# Edits to a nanobody directed at a Turicibacter protein

The target is an HTH-like domain-containing protein from Turicibacter.

Target sequence: MEELRLGKALRELYNQAAQAQDRVIMLYLFGVKHGKMIVEKQLSLSYILCYAQLPESYRSEIEKGIKLGQYVKAIER

Starting nanobody sequence: EVQLVESGGGLVQPGGSLRLSCTTSTSISRARIAGWYRQAPGKQRELVASIRKDGKTDYADSMKGRFTISRDNARNTVFLEMNNLTTEDTAVYYCNAIYRGRDDYTLSYWGQGTQVTVSS

Modelled complex:
Amino acid sequence: MEELRLGKALRELYNQAAQAQDRVIMLYLFGVKHGKMIVEKQLSLSYILCYAQLPESYRSEIEKGIKLGQYVKAIER
Amino acid sequence: EVQLVESGGGLVQPGGSLRLSCTTSTSISRARIAGWYRQAPGKQRELVASIRKDGKTDYADSMKGRFTISRDNARNTVFLEMNNLTTEDTAVYYCNAIYRGRDDYTLSYWGQGTQVTVSS
């Protein structure tokens, strides 16, 4: 359930990118916004990426976002 | 290349039931996730149900309790049992299977779709 919901959220953020360079930023943003839940509940990034229909290699960028989320929060609106 | 063929769609009355089948040309047991999506006219394609390689299932909130996804690995088939259908379930239903490819690619395959129409 949670990996499915997070995969949908990841796809939505990814699709919001207007240009290719913004796609990496959206992966970081996903990790910042959701990283605490992913770590606490031991959720699978591999399944999250599958639900998002994104490459497994994007795991590393999401992990960077998760680490960054320990220091920053996403700006609302 | 993996081919997916849906069947079991058709016309049904409200309150009725249908069973959709999706047969794959290769081993469905190797798919990381298999699932059913639907797209009604004028709407975006939405997830209906999915089943993981490890057997865990997920459903969209609006389908809970009415729809059941299952998999028969020996027959390379994914099923969607749909019960208590309403006119809002009218859509083209698509089978999807997601495999892990070479070089870390995620390989997503879709069927051509089967029409489900719920009408009195």

All structures and outcomes are computational predictions, not experimental measurements.

(1) The first variant is I33P+S50T+D104S, with each chain numbered sequentially. Binder I33 packs against target Y47, C50 and Y51, S50 grazes target Y51, and D104 contacts target E56 and S57. Introduced into the binder, these edits compromise predicted affinity. No reliable pose emerges, leaving the cause unresolved, and the starting design remains the running best.

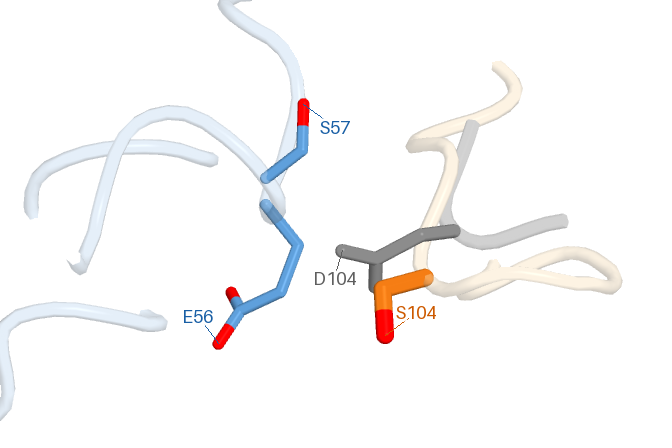
D104S is shown with target E56 and S57 (old side chain gray, new orange, target residues blue). These views use one predicted model apiece and draw its polar contacts as dashes; a bond that most other predictions lack is treated as absent in the text.

(2) In R52S+K53R+N96D, the original R52 in CDR2 forms a salt bridge with target E3 and contacts target Y47 and Y51, while K53 and N96 graze the target. Placed in the running best, the edits shift predicted binding unfavorably. The pose is uncertain, but losing the salt bridge is a plausible cause.

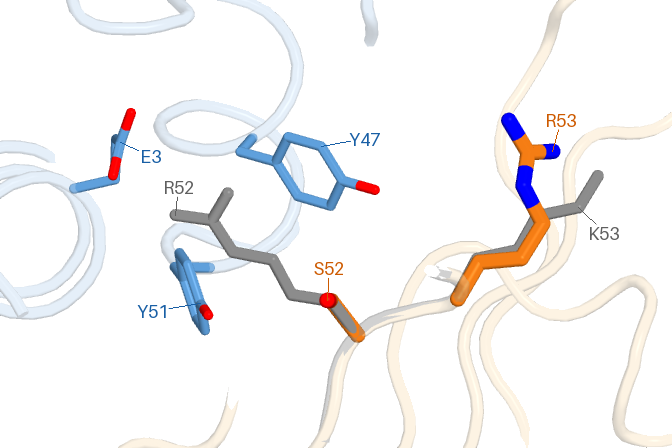
R52S+K53R is overlaid on the earlier pose with target E3, Y47 and Y51.

(3) In D54Y+D58L+S108N, binder D54 grazes target Y47, D58 hydrogen-bonds to target M1 and Y51, and S108 to target Q53. The variant is predicted to bind about equally well and is not retained. L58 packs against target M1 and L4, perhaps offsetting its lost hydrogen bonds, while N108 preserves the bond to target Q53.

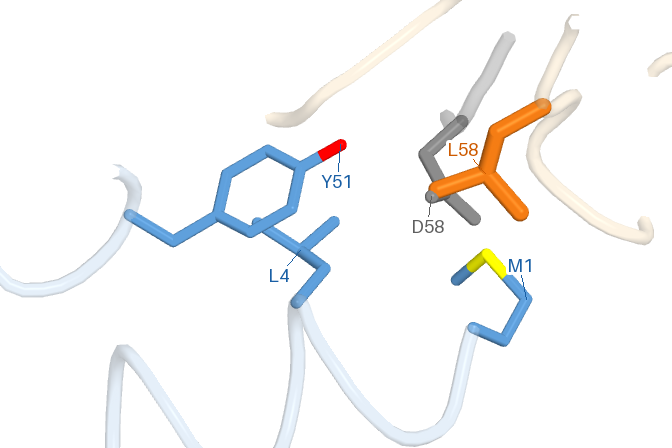
D58L is shown with target M1, L4 and Y51.

(4) I33M+R102S+T106S changes I33, in CDR1 against target Y47, C50 and Y51; R102, without steady contact; and T106, bonded to the target L54 backbone. The edits make predicted binding stronger and enter the running best. M33 contacts target C50 and Y51, neither serine engages steadily, and binder R32 gains a salt bridge with target E56. That bridge may help, but no edit is isolated.

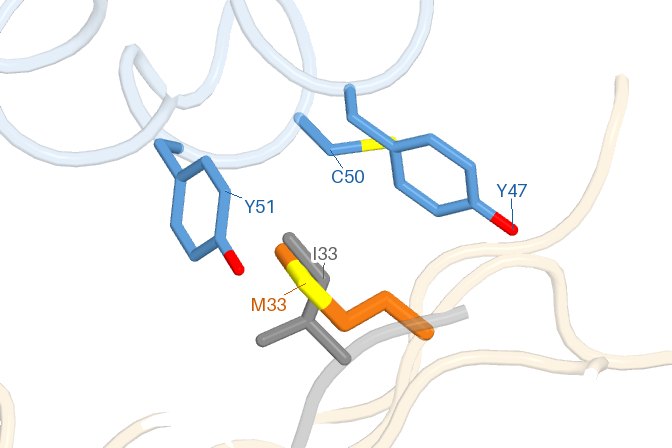
I33M is shown with target Y47, C50 and Y51.

(5) R52T+D103H replaces the arginine contacting target E3, Y47 and Y51, and an aspartate without a steady partner. It leaves the binder's predicted hold far looser, with no dependable pose. As in variant 2, a short neutral side chain probably cannot replace arginine's charge and reach.

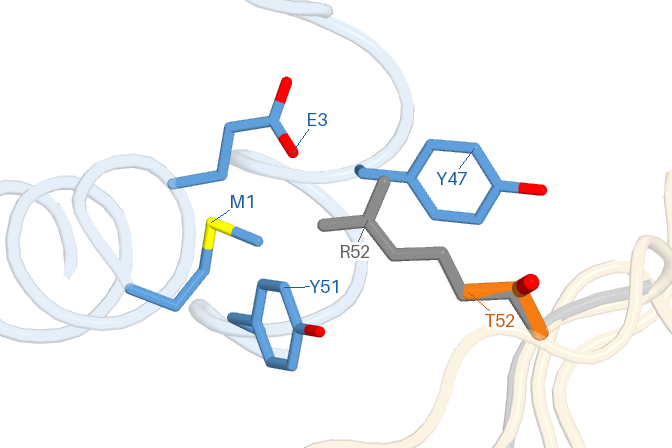
R52T is overlaid on the earlier pose with target M1, E3, Y47 and Y51.

(6) In R32E+D58S+N96W, binder R32 contacts target C50 and E56, D58 meets target M1 and Y51, and N96 bonds to target Q53. This variant is a weaker predicted binder than the running best. The pose shifts, with S58 bonding to target M1 and W96 meeting target Y51. E32 loses the salt bridge to target E56, so charge reversal may contribute.

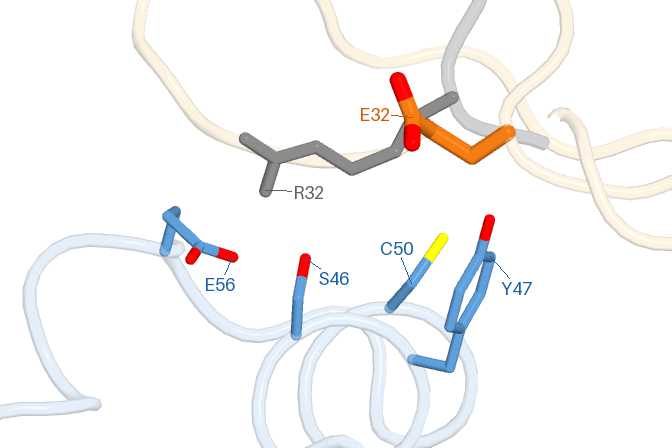
R32E is shown with target S46, Y47, C50 and E56.

(7) R32W+M33V+T57I changes R32, against target C50 and E56; M33, against target C50 and Y51; and T57, without steady contact. Together the edits improve predicted affinity and are carried forward. In a shifted pose, W32 covers target S46, Y47 and C50, V33 meets target Y47 and Y51, and binder D54 engages target Y47. Broader packing on this helix may outweigh the lost salt bridge and hydrogen bonds.

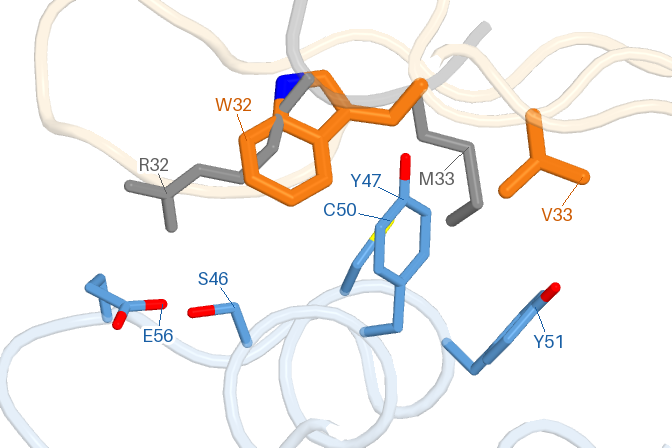
R32W+M33V is shown with target S46, Y47, C50, Y51 and E56.

(8) V33M+R52P+I57T changes V33, against target Y47 and Y51; R52, against target E3 and Y47; and the unengaged I57. Placed in the running best, it shifts predicted binding very unfavorably, and no pose is secure. Because M33 and T57 were tolerated earlier, suspicion falls on proline, which removes the charge and may distort CDR2.

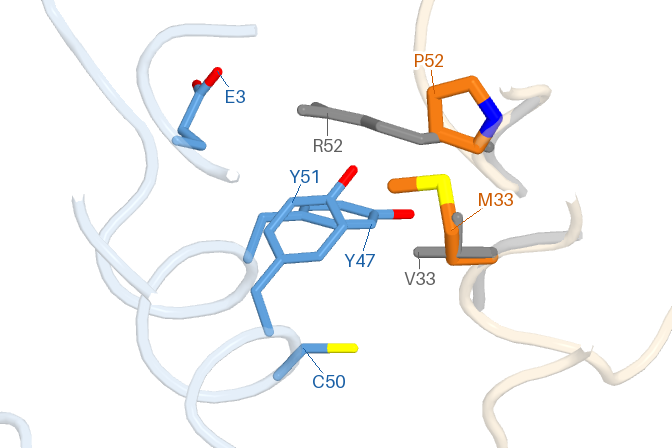
V33M+R52P is overlaid on the earlier pose with target E3, Y47, C50 and Y51.

(9) W32Q+S108A replaces the tryptophan spanning target S46, Y47 and C50, and a serine grazing target Q53. The variant is predicted to bind worse. Q32 keeps only target C50, while A108 packs against target Q53 and bonds to it through the backbone. Losing the broad indole surface probably outweighs that gain.

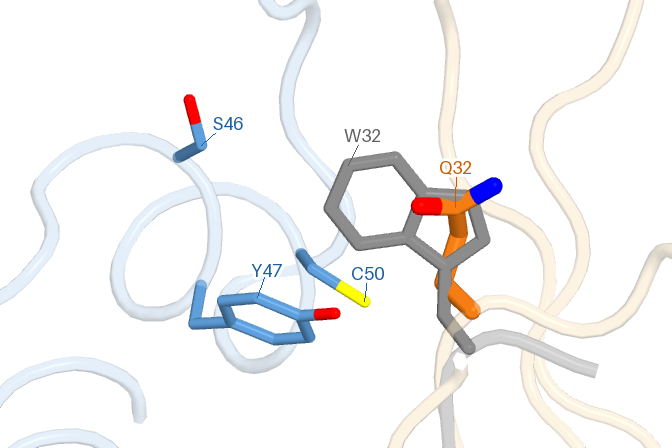
W32Q is shown with target S46, Y47 and C50.

(10) W32Q+K53G replaces the same tryptophan and a lysine brushing target Y47. It makes predicted binding weaker. Q32 again reaches only target C50, and G53 remains marginal. The shared outcome implicates W32Q, despite new hydrogen bonds from binder D104 to target E56 and S57.

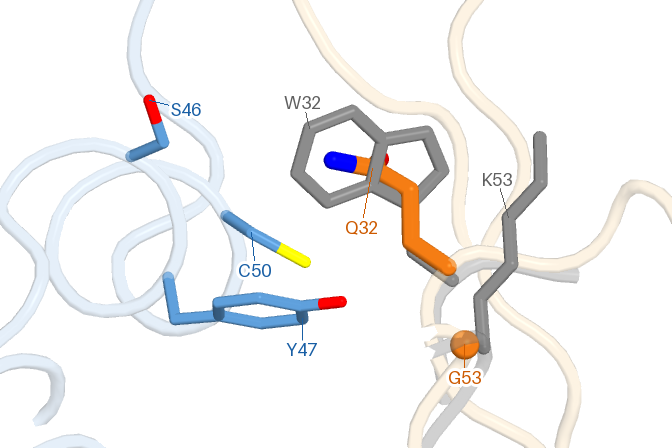
W32Q+K53G is shown with target S46, Y47 and C50.

(11) Y105W+S108L alters CDR3, where Y105 rests on target P55 and S108 grazes target Q53. It leaves the predicted hold about as it was and is not retained. W105 adds target L54, and L108 packs against target Q53, suggesting that extra bulk here offers little.

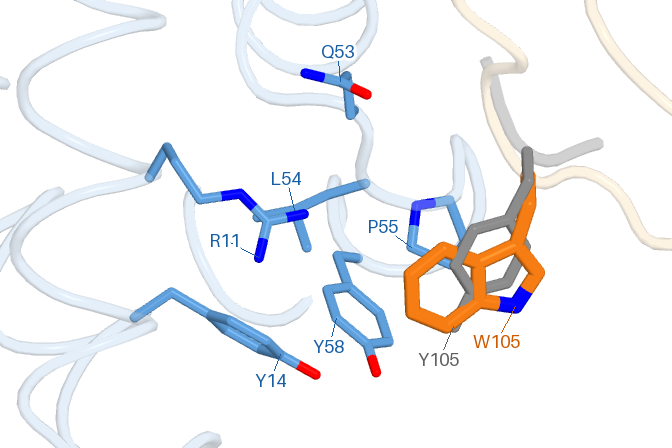
Y105W is shown with target R11, Y14, Q53, L54, P55 and Y58.

(12) In S106Y+S108A, binder S106 contacts target Q53 and bonds to the target C50 backbone, while S108 grazes target Q53. This variant is a stronger predicted binder and becomes the running best. Y106 packs against target L49, C50 and E56, hydrogen-bonding to the last, and the A108 backbone bonds to target Q53. Tyrosine's ring and hydroxyl plausibly suit this partly nonpolar, partly acidic patch, although either edit may contribute.

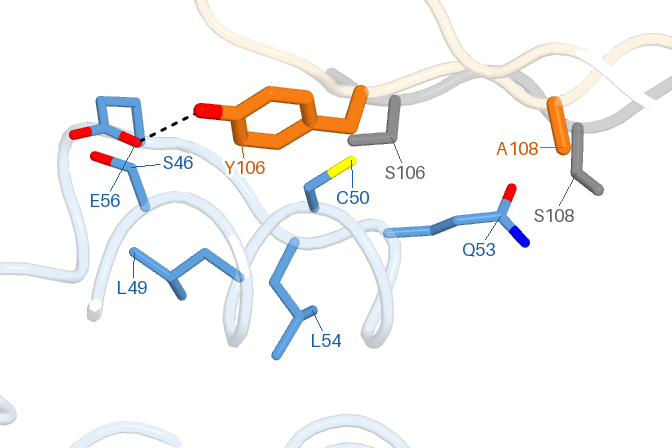
S106Y+S108A is shown with target S46, L49, C50, Q53, L54 and E56.

(13) L107N replaces a CDR3 leucine that only brushes target Q53. Introduced alone, it improves predicted affinity and is carried forward. N107 is equally marginal at the interface, so the contacts do not explain the gain.

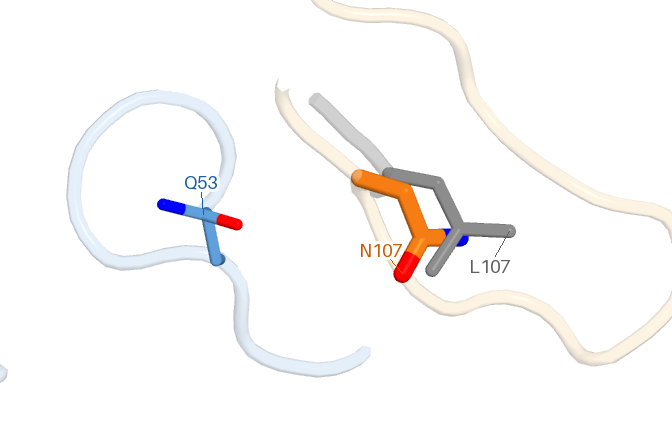
L107N is shown with target Q53.

(14) K56R+Y106D changes K56, salt-bridged to target E3, and Y106, against target L49, C50 and E56. In the running best, the pair shifts predicted binding very unfavorably, leaving no reliable pose. Arginine conserves charge, so the likelier cause is aspartate, which removes the ring and may repel target E56.

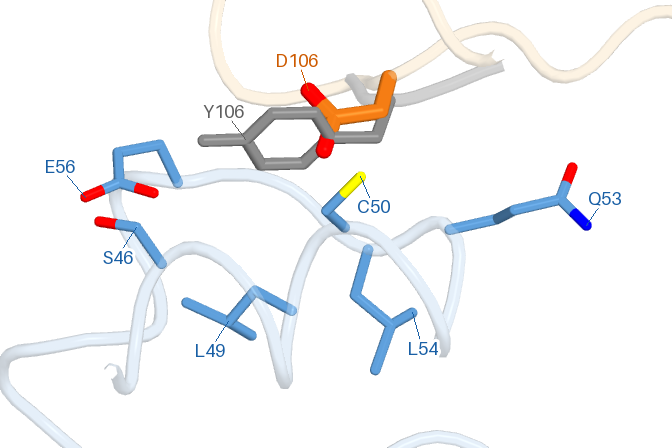
Y106D is overlaid on the earlier pose with target residues including L49, C50 and E56.

(15) D54S+Y106T+A108S changes D54, against target Y47; Y106, against target L49, C50 and E56; and A108, against target Q53. The variant is predicted to bind far worse. Neither serine holds a steady contact, T106 merely grazes target E56, and binder K56 loses its salt bridge. The cost probably reflects losses in both CDR2 and CDR3.

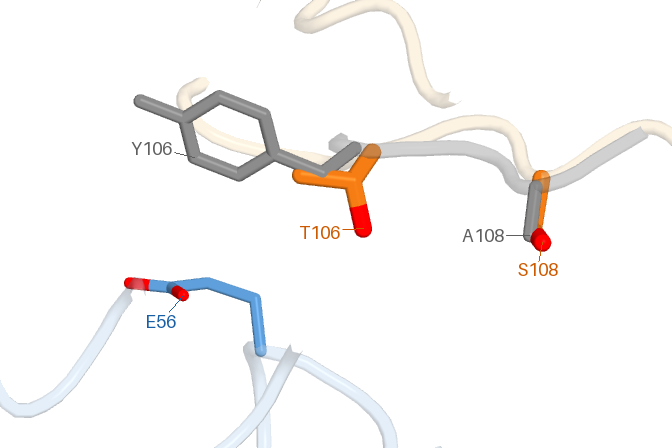
Y106T+A108S is shown with target E56, with the old binder overlaid on the new pose.

(16) D54P+I98L+Y106N changes the same aspartate and tyrosine, together with I98, which rests on target C50. It makes predicted binding much weaker, and the pose is unresolved. Loss of the ring again fits, although proline's rigidity or leucine's different branching could contribute.

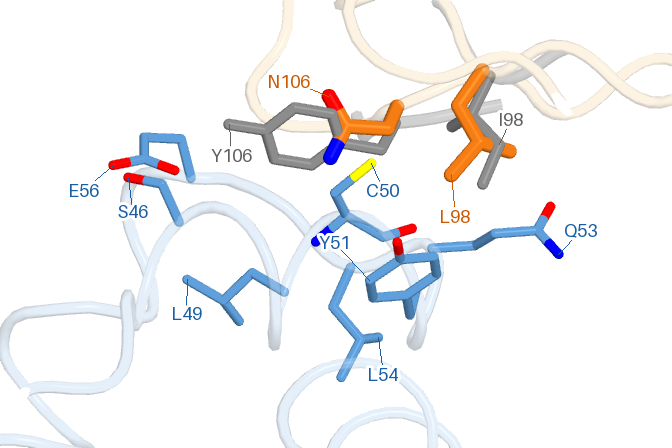
I98L+Y106N is overlaid on the earlier pose with target residues including L49, C50, Y51 and E56.

(17) V33W replaces the valine lying against target Y47 and Y51. It leaves the predicted hold far looser than that of the running best. No dependable pose results. Tryptophan is probably too bulky for a site that has accommodated valine, isoleucine and methionine.

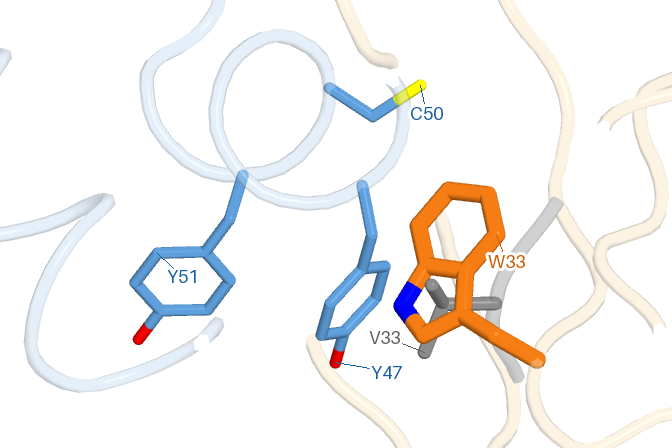
V33W is shown with target Y47, C50 and Y51.

(18) V33D+Y106S+A108K changes V33, against target Y47 and Y51; Y106, against target L49, C50 and E56; and A108, against target Q53. This variant is a far weaker predicted binder. D33 keeps only target Y51, S106 only target C50, and K108 loses the backbone bond to target Q53. Reduced packing and a charge at a nonpolar site are plausible causes.

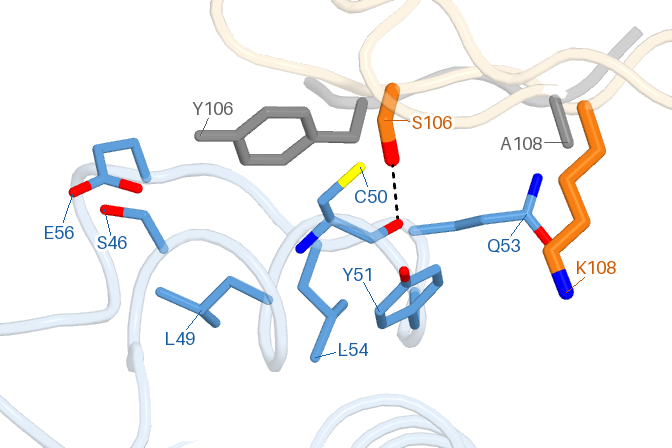
Y106S+A108K is shown with target residues including L49, C50, Q53 and E56.

The overall best design is variant 13, which is predicted to bind far better than the starting nanobody and differs from it by R32W+I33V+T57I+R102S+T106Y+L107N+S108A.

Final sequence: EVQLVESGGGLVQPGGSLRLSCTTSTSISRAWVAGWYRQAPGKQRELVASIRKDGKIDYADSMKGRFTISRDNARNTVFLEMNNLTTEDTAVYYCNAIYRGSDDYYNAYWGQGTQVTVSS

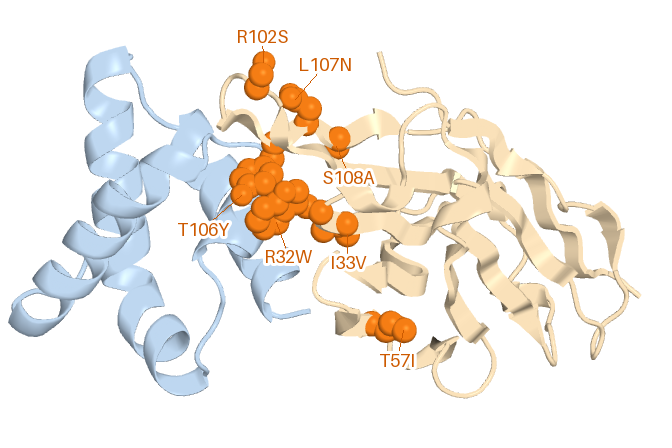
The final complex is shown with the target pale blue, the binder pale orange and side chains differing from the start as orange spheres.

The predictions favor a binder that covers the target helix from S46 to Y51 and makes polar contacts on either side. In CDR1, this means a broad aromatic at binder position 32 and a modest nonpolar side chain at 33. In CDR2, R52 and K56 supply positive charge to target E3. In CDR3, tyrosine at 106 combines packing with a hydrogen bond to target E56, and alanine at 108 meets target Q53, although that position appears more tolerant. Asparagine at 107 is favored for unclear reasons.

The predictions disfavor tryptophan at binder position 33. On the less direct evidence of combined edits, they also argue against glutamine at 32, acidic residues at 32, 33 or 106, smaller replacements for Y106, and loss of R52.